A nanobody on an SRPBCC family protein: following the interface, one round at a time

Our target is an SRPBCC family protein from Winogradskyella, and the binder is a nanobody of 123 residues. Proteins of this family share a fold that often encloses a greasy pocket. Everything I describe, shapes and outcomes alike, is a structure prediction model's opinion of the interface; nothing here is measured in a lab. Both chains are numbered sequentially from their first residue, so the nanobody numbers follow no antibody scheme.

The target sequence: MKFSTEILIRKPLQDVIHKMNNIENKKHWQDGLYKIEHLSGNPGEFGAKIRLTYRFSGQQMEVIETITKQNFPDEFYADYASKGIRNIQENYFKSTKEGDTLWTCVNEYIPTNFLMHAMIVFMPRTYKKQARKYMANFKNFIENGTSVTHA
The starting nanobody: QVQLQESGGGLVQAGGSLRVSCAASGRTFSIVAMAWFRQAPGKEREFLAAMFRGGGTHYGDSVRGRFTISRDYAKNSVDLQLDGLRPEDTAVYYCAAVLLLGPYFPTEENLYWGQGTQVTVSS

A model of the two together, with the target as the first chain:
């Protein structure tokens, strides 16, 4: 399943990239993020791998992020591996005439078992809604200084 | 936390019917779908049916036209009506809640399982 989501951020491109490229900022816009562990590669560069651990209601979930293209300020690609499903994500950034930033995120979800294939068929809108939620959290963080760490 | 309790299993003759129920309690606002699975001895869990928060439904191929999923909003439960039962339908029937948690997207870790209810179909 492949889809695109887009959000306008009322901040200059340079500010957007600076905030997004700082890995310690992820906790401010990614709900439930508990721990970030460097696994391999040079941080922030092509091939770098990190483990993202999320907690909610006493449960833990892990995602392995691999950077597959780093070409700031224009684009950033990553691969997210998790239990039963893989996400290929492409991020594109453009300045507007008003000096704002247009962030376009293209997501592809690839199930690795029959259970997750069924989830994608049943709940395609849930994946899009979650992608938009995290983009909106980032927008709120950079524009207003609002953090999800106390939500 | 979400807690799931299945009920309504039992022994039934071939051609008969049963209704299994799954009651959810706890932090139920995070549940985006409820699903039924079954597991026969020595087999993998098989998807049977799901119901989304918005009322949409989906059925597995093996149960086409025989099983019906429904929701009881007052009890916050999801039921599976099992009709035209056959001996090969003998299994433990599991309820699962799909929770929207943590990562960017739902994974297998977003599924929470009940303890199951036994359905036995005699010939």
């Amino acid at each position: 399943m492949k889809f695109s989501t887009e959000i306008l951020i009322r901040k200059p491109l340079q500010d957007v990239i600076h905030k997004m490229n700082n890995i310690e900022n992820k906790k401010h816009w990614q709900d439930g993020l508990y721990k970030i562990e460097h696994l391999s590669g040079n941080p922030g560069e092509f091939g770098a791998k990190i483990r993202l651990t999320y907690r909610f209601s006493g449960q833990q979930m892990e995602v392995i992020e691999t950077i597959t293209k780093q070409n700031f300020p224009d684009e950033f690609y990553a691969d997210y591996a998790s239990k039963g499903i893989r996400n290929i994500q492409e991020n594109y950034f453009k300045s507007t005439k008003e000096g704002d930033t247009l962030w376009t995120c293209v997501n592809e979800y690839i199930p690795t078992n029959f259970l997750m294939h069924a989830m994608i068929v049943f709940m395609p809108r849930t994946y899009k809604k979650q992608a938009r939620k995290y983009m909106a959290n980032f927008k709120n963080f950079i524009e207003n200084g609002t953090s999800v760490t106390h939500a | 936390q979400v807690q799931l309790q299945e009920s309504g299993g039992g022994l039934v003759q071939a051609g008969g019917s049963l209704r299994v129920s799954c009651a959810a309690s706890g932090r139920t606002f995070s549940i985006v779908a409820m699903a039924w699975f079954r597991q026969a001895p020595g087999k993998e869990r098989e998807f049977l049916a799901a119901m989304f928060r918005g009322g949409g439904t989906h059925y597995g191929d093996s149960v086409r036209g025989r099983f019906t999923i429904s929701r009881d909003y007052a009890k916050n439960s999801v039921d599976l009506q099992l009709d035209g039962l056959r001996p090969e339908d003998t299994a433990v029937y599991y309820c699962a809640a799909v929770l929207l948690l943590g990562p960017y997207f739902p994974t297998e870790e977003n599924l929470y399982w009940g303890q199951g209810t036994q359905v036995t179909v005699s010939s």

Let's see how the starting design sits. Its long CDR3 does most of the reaching. Binder F105 goes in among target I85, N87, Y109 and Y127, with binder P106 beside it against M119, T126 and Y127. Binder E108 meets target K83 and N113, while binder P103 lies on target Y54 and M61. On the other side, binder F47, A50, F52 and H58 all gather around one target side chain, F122. In each round, substitutions go onto the best design so far, which I call the baseline.

Round one is E108D, in CDR3. The affinity conferred by E108D is predicted to equal that of the baseline, which stays as it is. Binder E108 pairs backbone to backbone with target K83, hydrogen-bonds to N113, and touches K83 and L115. D108 keeps all of this except the L115 contact. The likely reason for the tie is that the negative charge beside K83 survives the loss of one carbon.

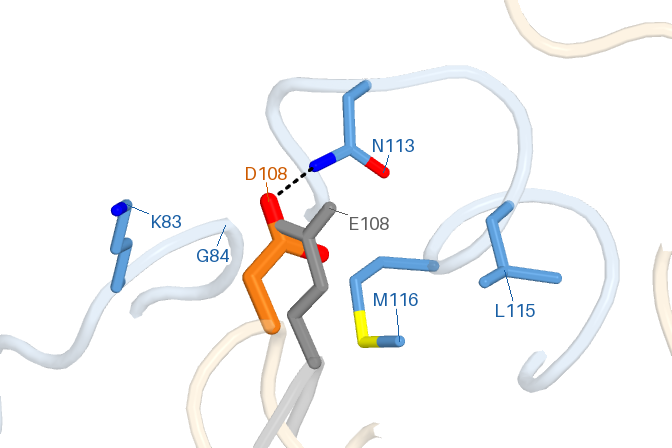
Binder E108D, with the old side chain in gray, the new one in orange and target residues including K83, N113 and L115 in blue. Throughout, dashed lines are the polar contacts of just the one model drawn; the text follows the consensus of the predictions, so the two can differ.

Round two is N110K with Y112R, both late in CDR3. Note re N110K plus Y112R: the pair is predicted to weaken affinity for the target, so neither is kept. In the baseline, binder N110 only grazes target M61, and Y112 lies against target Q59. The model can place neither replacement reliably. Losing the aromatic ring at 112 may contribute, but the pair can't be separated.

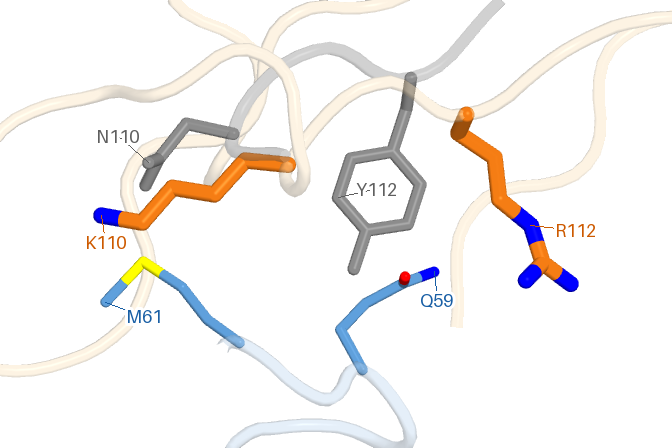
Binder N110K and Y112R, near target Q59 and M61.

Round three is P103R with N110K, again in CDR3. If the binder undergoes P103R and N110K, its complex with the target is expected to form less readily, and the baseline stands. P103 rests on target Y54 and M61; R103 has no dependable position, and neither does K110. Perhaps a long, charged chain settles poorly where a compact proline sat, though N110K may share the blame.

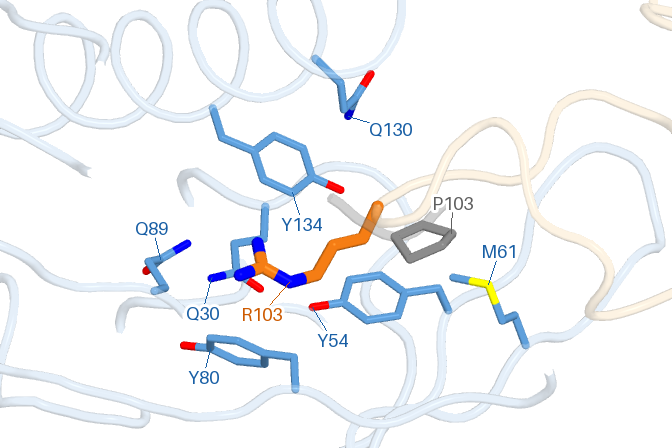
Binder P103R, with target residues including Y54, M61 and Y134.

Round four is L101M with G102Y, neighbors in CDR3. The consequence of L101M and G102Y is preserved binding, by prediction, and the baseline is unchanged. M101 holds on to target F56 and adds Q59. Y102 lies against target D31 and K133, where G102 had only brushed D31. These contacts look like gains, and they don't explain why the prediction stays level.

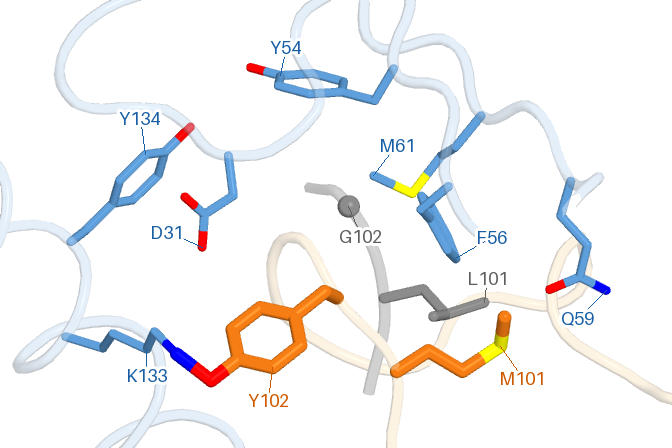
Binder L101M and G102Y, with target residues including D31, F56, Q59 and K133.

Round five is T107L, in CDR3. Our model estimates that T107L diminishes binding, and T107 remains. The threonine sits against target I85, a greasy neighbor that might seem to welcome leucine. Yet the model finds no settled position for L107. The added bulk may simply not fit.

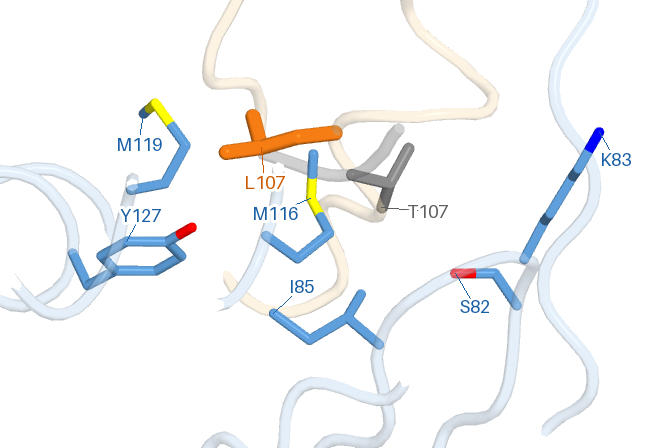
Binder T107L, with target residues including S82, I85 and Y127.

Round six is P103S, back at a CDR3 position we have met. The sequence containing P103S is predicted to bind the target more tightly, so S103 joins the baseline. The proline's contacts with target Y54 and M61 go. In their place S103 hydrogen-bonds to target D31 and touches K133, and binder F47 gains target L115. A small hydroxyl-bearing side chain plausibly suits this charged spot.

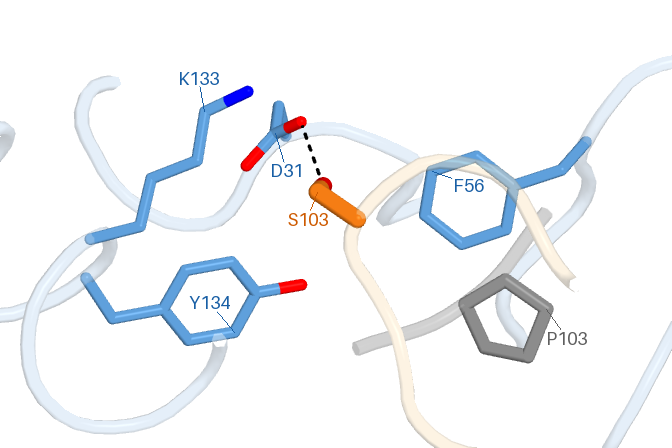
Binder P103S, with the old binder laid onto the new pose and target residues including D31 and K133.

Round seven is L100Y, in CDR3. The affinity conferred by L100Y is predicted to trail that of the baseline, which keeps L100. That leucine has no steady target contact, while Y100 reaches target T126. Around it, though, binder S103 gives up target K133 and T107 gives up I85, even as S103 gains a backbone hydrogen bond to Q130. My inference is that the bulky ring disturbs its neighbors.

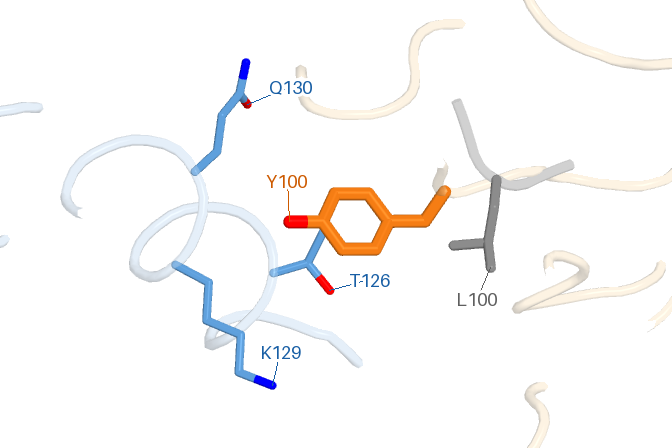
Binder L100Y, with target T126, K129 and Q130.

Round eight is L100I, at the same position. Note re L100I: it is predicted to improve affinity for the target, and I100 is carried forward. I100 also lies against target T126. Meanwhile binder R53 picks up target M123, and binder Y104 picks up Q30 and a hydrogen bond to the backbone of D31. Isoleucine perhaps offers T126 a greasy surface without tyrosine's bulk.

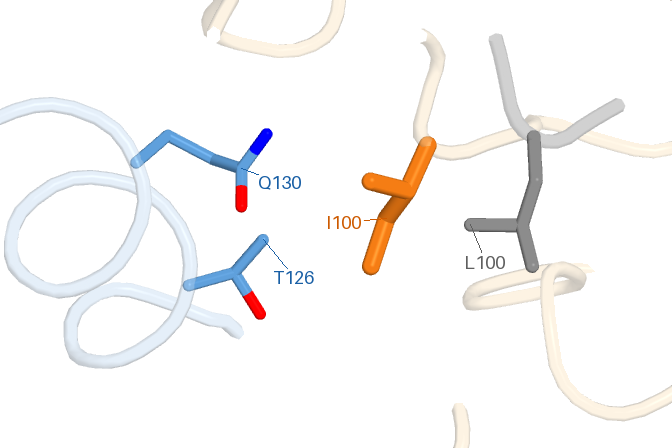
Binder L100I, with target T126 and Q130.

Round nine is H58Y, in CDR2. If the binder undergoes H58Y, its complex with the target is expected to form less readily, so H58 stays. H58 touches only target A118; Y58 spreads over F114, H117, A118 and F122. Elsewhere, binder E108 forms a salt bridge with target K83, but R53 loses M123 and L101 loses Q59. The larger local contact doesn't explain the drop.

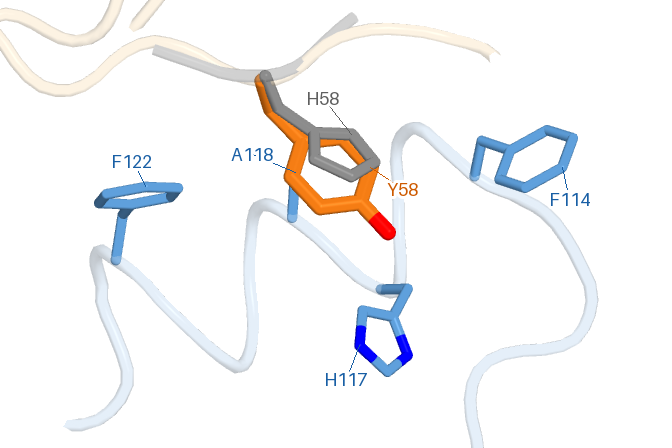
Binder H58Y, with target F114, H117, A118 and F122.

Round ten is L101M with Y104L, both in CDR3. The consequence of L101M and Y104L is weakened binding, again by prediction, and neither is kept. Binder Y104 touches a broad patch including target Y54, F56, M61 and Y134, and its side chain hydrogen-bonds to D31. L104 keeps Y54, M61 and the backbone hydrogen bond to Q130. Leucine has no hydroxyl to replace the lost side-chain bonds, a plausible cost, though M101 also loses Q59.

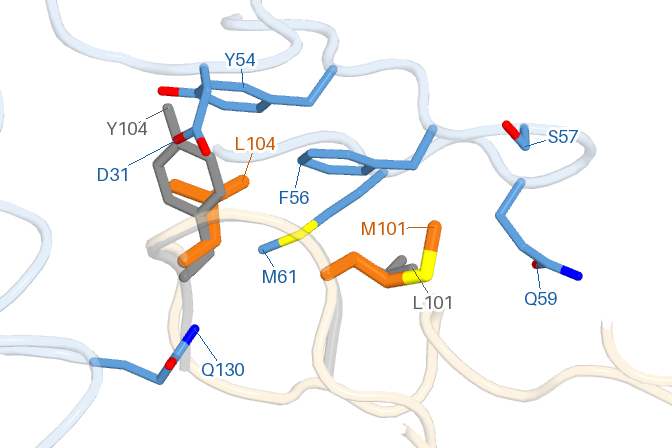
Binder L101M and Y104L, with target residues including D31, Y54, F56, Q59 and M61.

Round eleven is F52P with H58Y, both in CDR2. Our model estimates that F52P and H58Y together boost binding, and both enter the baseline. F52 had pressed on target A118, M119, F122 and M123; P52 just grazes F122. Y58 now lies on target V121 and F122, and binder A33 and A35 also reach F122. Removing one bulky ring may make room for the other. H58Y alone fared worse, so its value seems to depend on its company; F52P alone is untested.

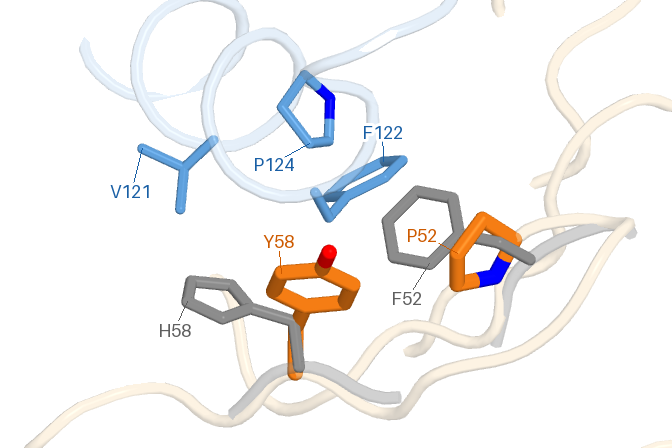
Binder F52P and H58Y, with the old binder laid onto the new pose and target V121, F122 and P124.

Round twelve is L111V with Y112E, at the end of CDR3. The sequence containing L111V and Y112E is predicted to bind the target more loosely, and the baseline holds. V111 keeps target M119 but loses L115, as might be expected of a shorter side chain. E112 scarcely meets target Q59, where Y112 had lain against it. The two effects can't be told apart.

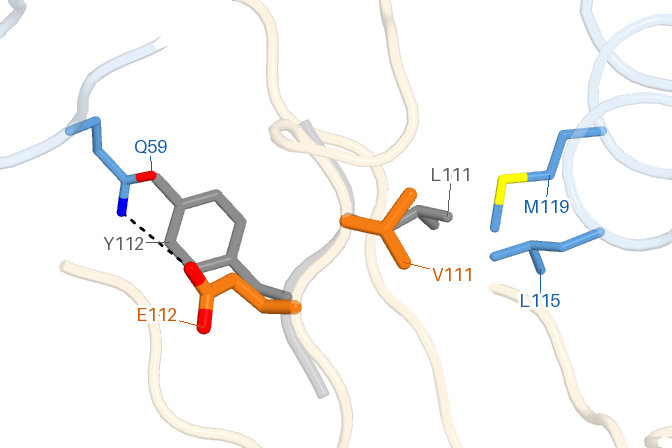
Binder L111V and Y112E, with target Q59, L115 and M119.

Round thirteen is N110A, in CDR3. The affinity conferred by N110A is predicted to trail that of the baseline by a wide margin, so N110 stays. The asparagine only skims target Q59 and M61, and A110 has no steady contact at all. The larger change is that the whole pose shifts, and binder A33, A35 and A50 all lose target F122. The small contact at 110 doesn't explain so large a fall; losing a polar side chain may matter to the loop itself.

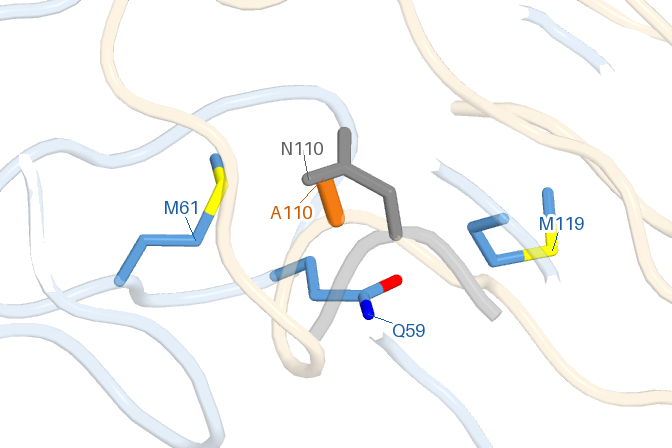
Binder N110A, with target Q59, M61 and M119.

Round fourteen is E108D with Y112Q, in CDR3. Note re E108D plus Y112Q: the pair is predicted to weaken affinity for the target severely, and neither is kept. D108 retains its hydrogen bonds to target K83 and N113, and Q112 even hydrogen-bonds to target Q59. But the pose shifts, and once more binder A33, A35 and A50 let go of F122. E108D was neutral in an earlier baseline, so suspicion leans toward losing the ring at 112, without proof.

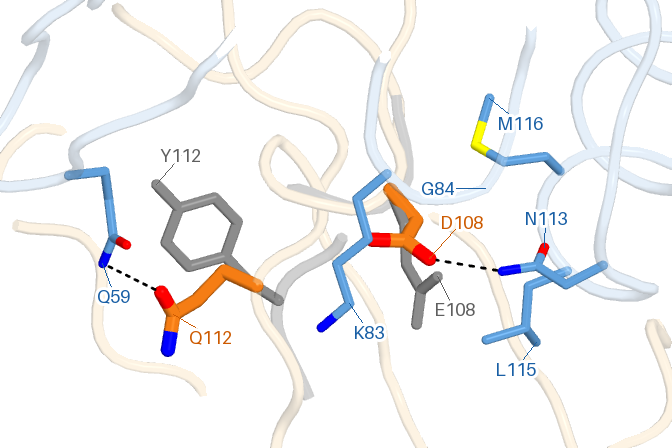
Binder E108D and Y112Q, with target residues including Q59, K83, N113 and L115.

Round fifteen is Y104D, in CDR3. If the binder undergoes Y104D, its complex with the target is expected to form far less readily, and Y104 remains. The tyrosine lies on target Y54, M61 and V63 and hydrogen-bonds to S82, with a backbone hydrogen bond to Q130. The model can't settle D104. A short, charged side chain is probably a poor stand-in for a ring on this largely greasy patch.

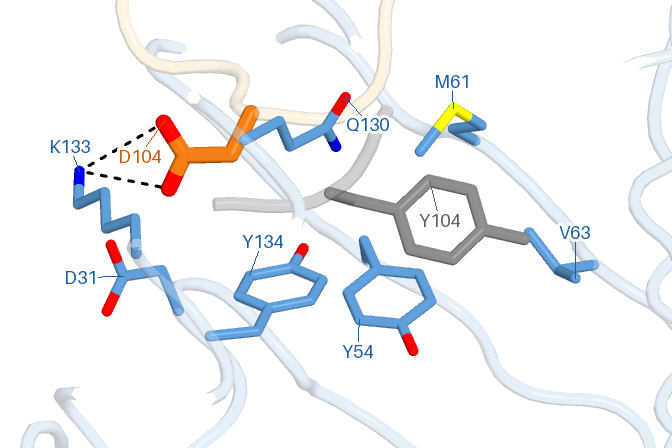
Binder Y104D, with target residues including Y54, M61, V63 and Q130.

Round sixteen is A35L, in CDR1. The consequence of A35L is weakened binding, as predicted, so A35 stays. L35 still touches target F122, as A35 did. But binder A33 and V98 lose F122, and Y58 loses V121. Extra bulk here may be crowding the neighbors.

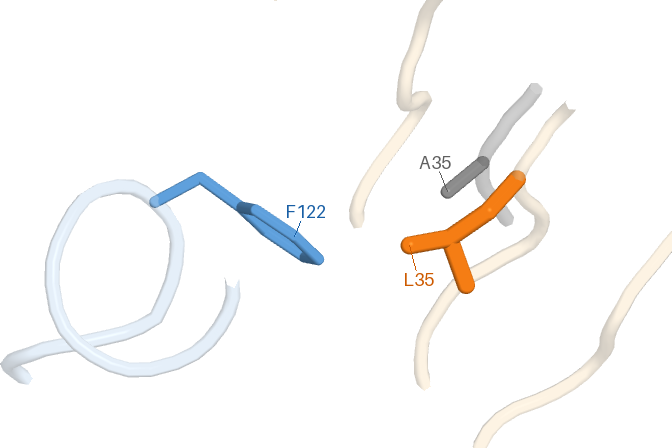
Binder A35L, with target F122.

Round seventeen is P106V with N110S, in CDR3. Our model estimates that P106V and N110S together greatly diminish binding, and the baseline is untouched. V106 keeps target Y127, including the backbone hydrogen bond, but loses M123 and T126. Binder S103 also loses its hydrogen bonds to target D31. Giving up proline's rigidity may loosen the loop, though N110S could be just as responsible.

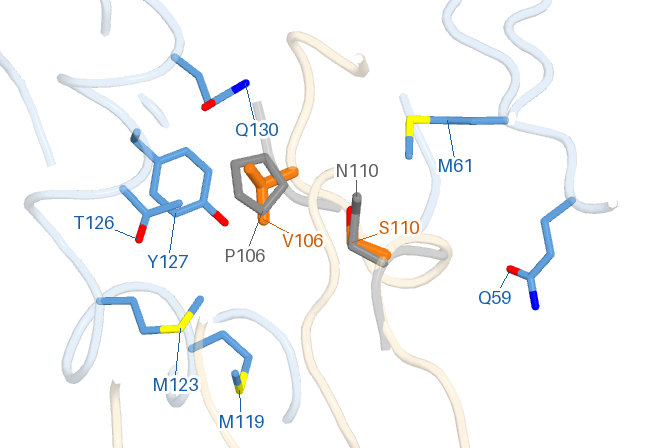
Binder P106V and N110S, with target residues including M61, M123, T126 and Y127.

That was the last round. The best design is the baseline from round eleven, carrying P103S, L100I, F52P and H58Y, and it is predicted to bind far better than the start.

The final nanobody: QVQLQESGGGLVQAGGSLRVSCAASGRTFSIVAMAWFRQAPGKEREFLAAMPRGGGTYYGDSVRGRFTISRDYAKNSVDLQLDGLRPEDTAVYYCAAVLILGSYFPTEENLYWGQGTQVTVSS

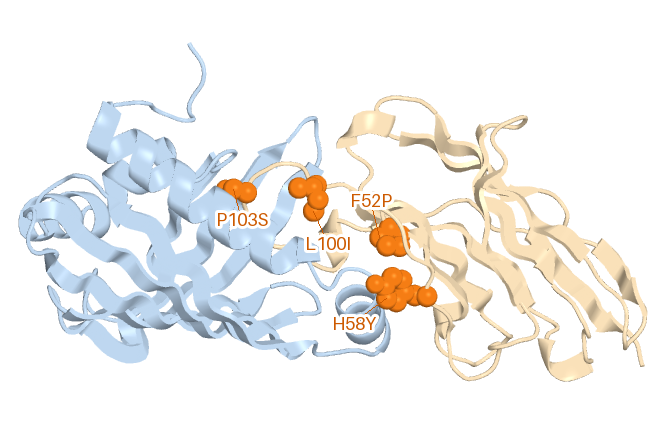
The whole final complex, with the target in pale blue, the binder in pale orange and the side chains that differ from the start as orange spheres.

So what does this target want from a binder? The predictions favor a snug, mostly greasy cover over target F122, with small residues at binder 33, 35 and 50 and a tyrosine at 58. That tyrosine helps only alongside P52; with F52 in place it hurts, and leucine at 35 costs affinity.

In CDR3, they favor an aromatic residue at 104, where tyrosine serves both the greasy patch and nearby polar groups; aspartate fails badly there, and leucine fails in company. Position 103 favors a small hydroxyl facing target D31, and position 100 a branched aliphatic rather than a bulky ring. At 107, threonine is preferred to leucine. At 108, an acid facing target K83 looks right, and glutamate and aspartate tie when swapped alone. F105 fills a largely greasy site in the model, but no round tests it.

Finally, N110 deserves care despite its faint contact, since alanine alone is predicted to be very costly. Keeping P106, L111 and Y112 is also favored, though every change there came with a partner, so the evidence is weaker. The broader lesson is to avoid judging a substitution by its own new contacts: several that gained some were still predicted to bind worse, often as neighbors lost theirs.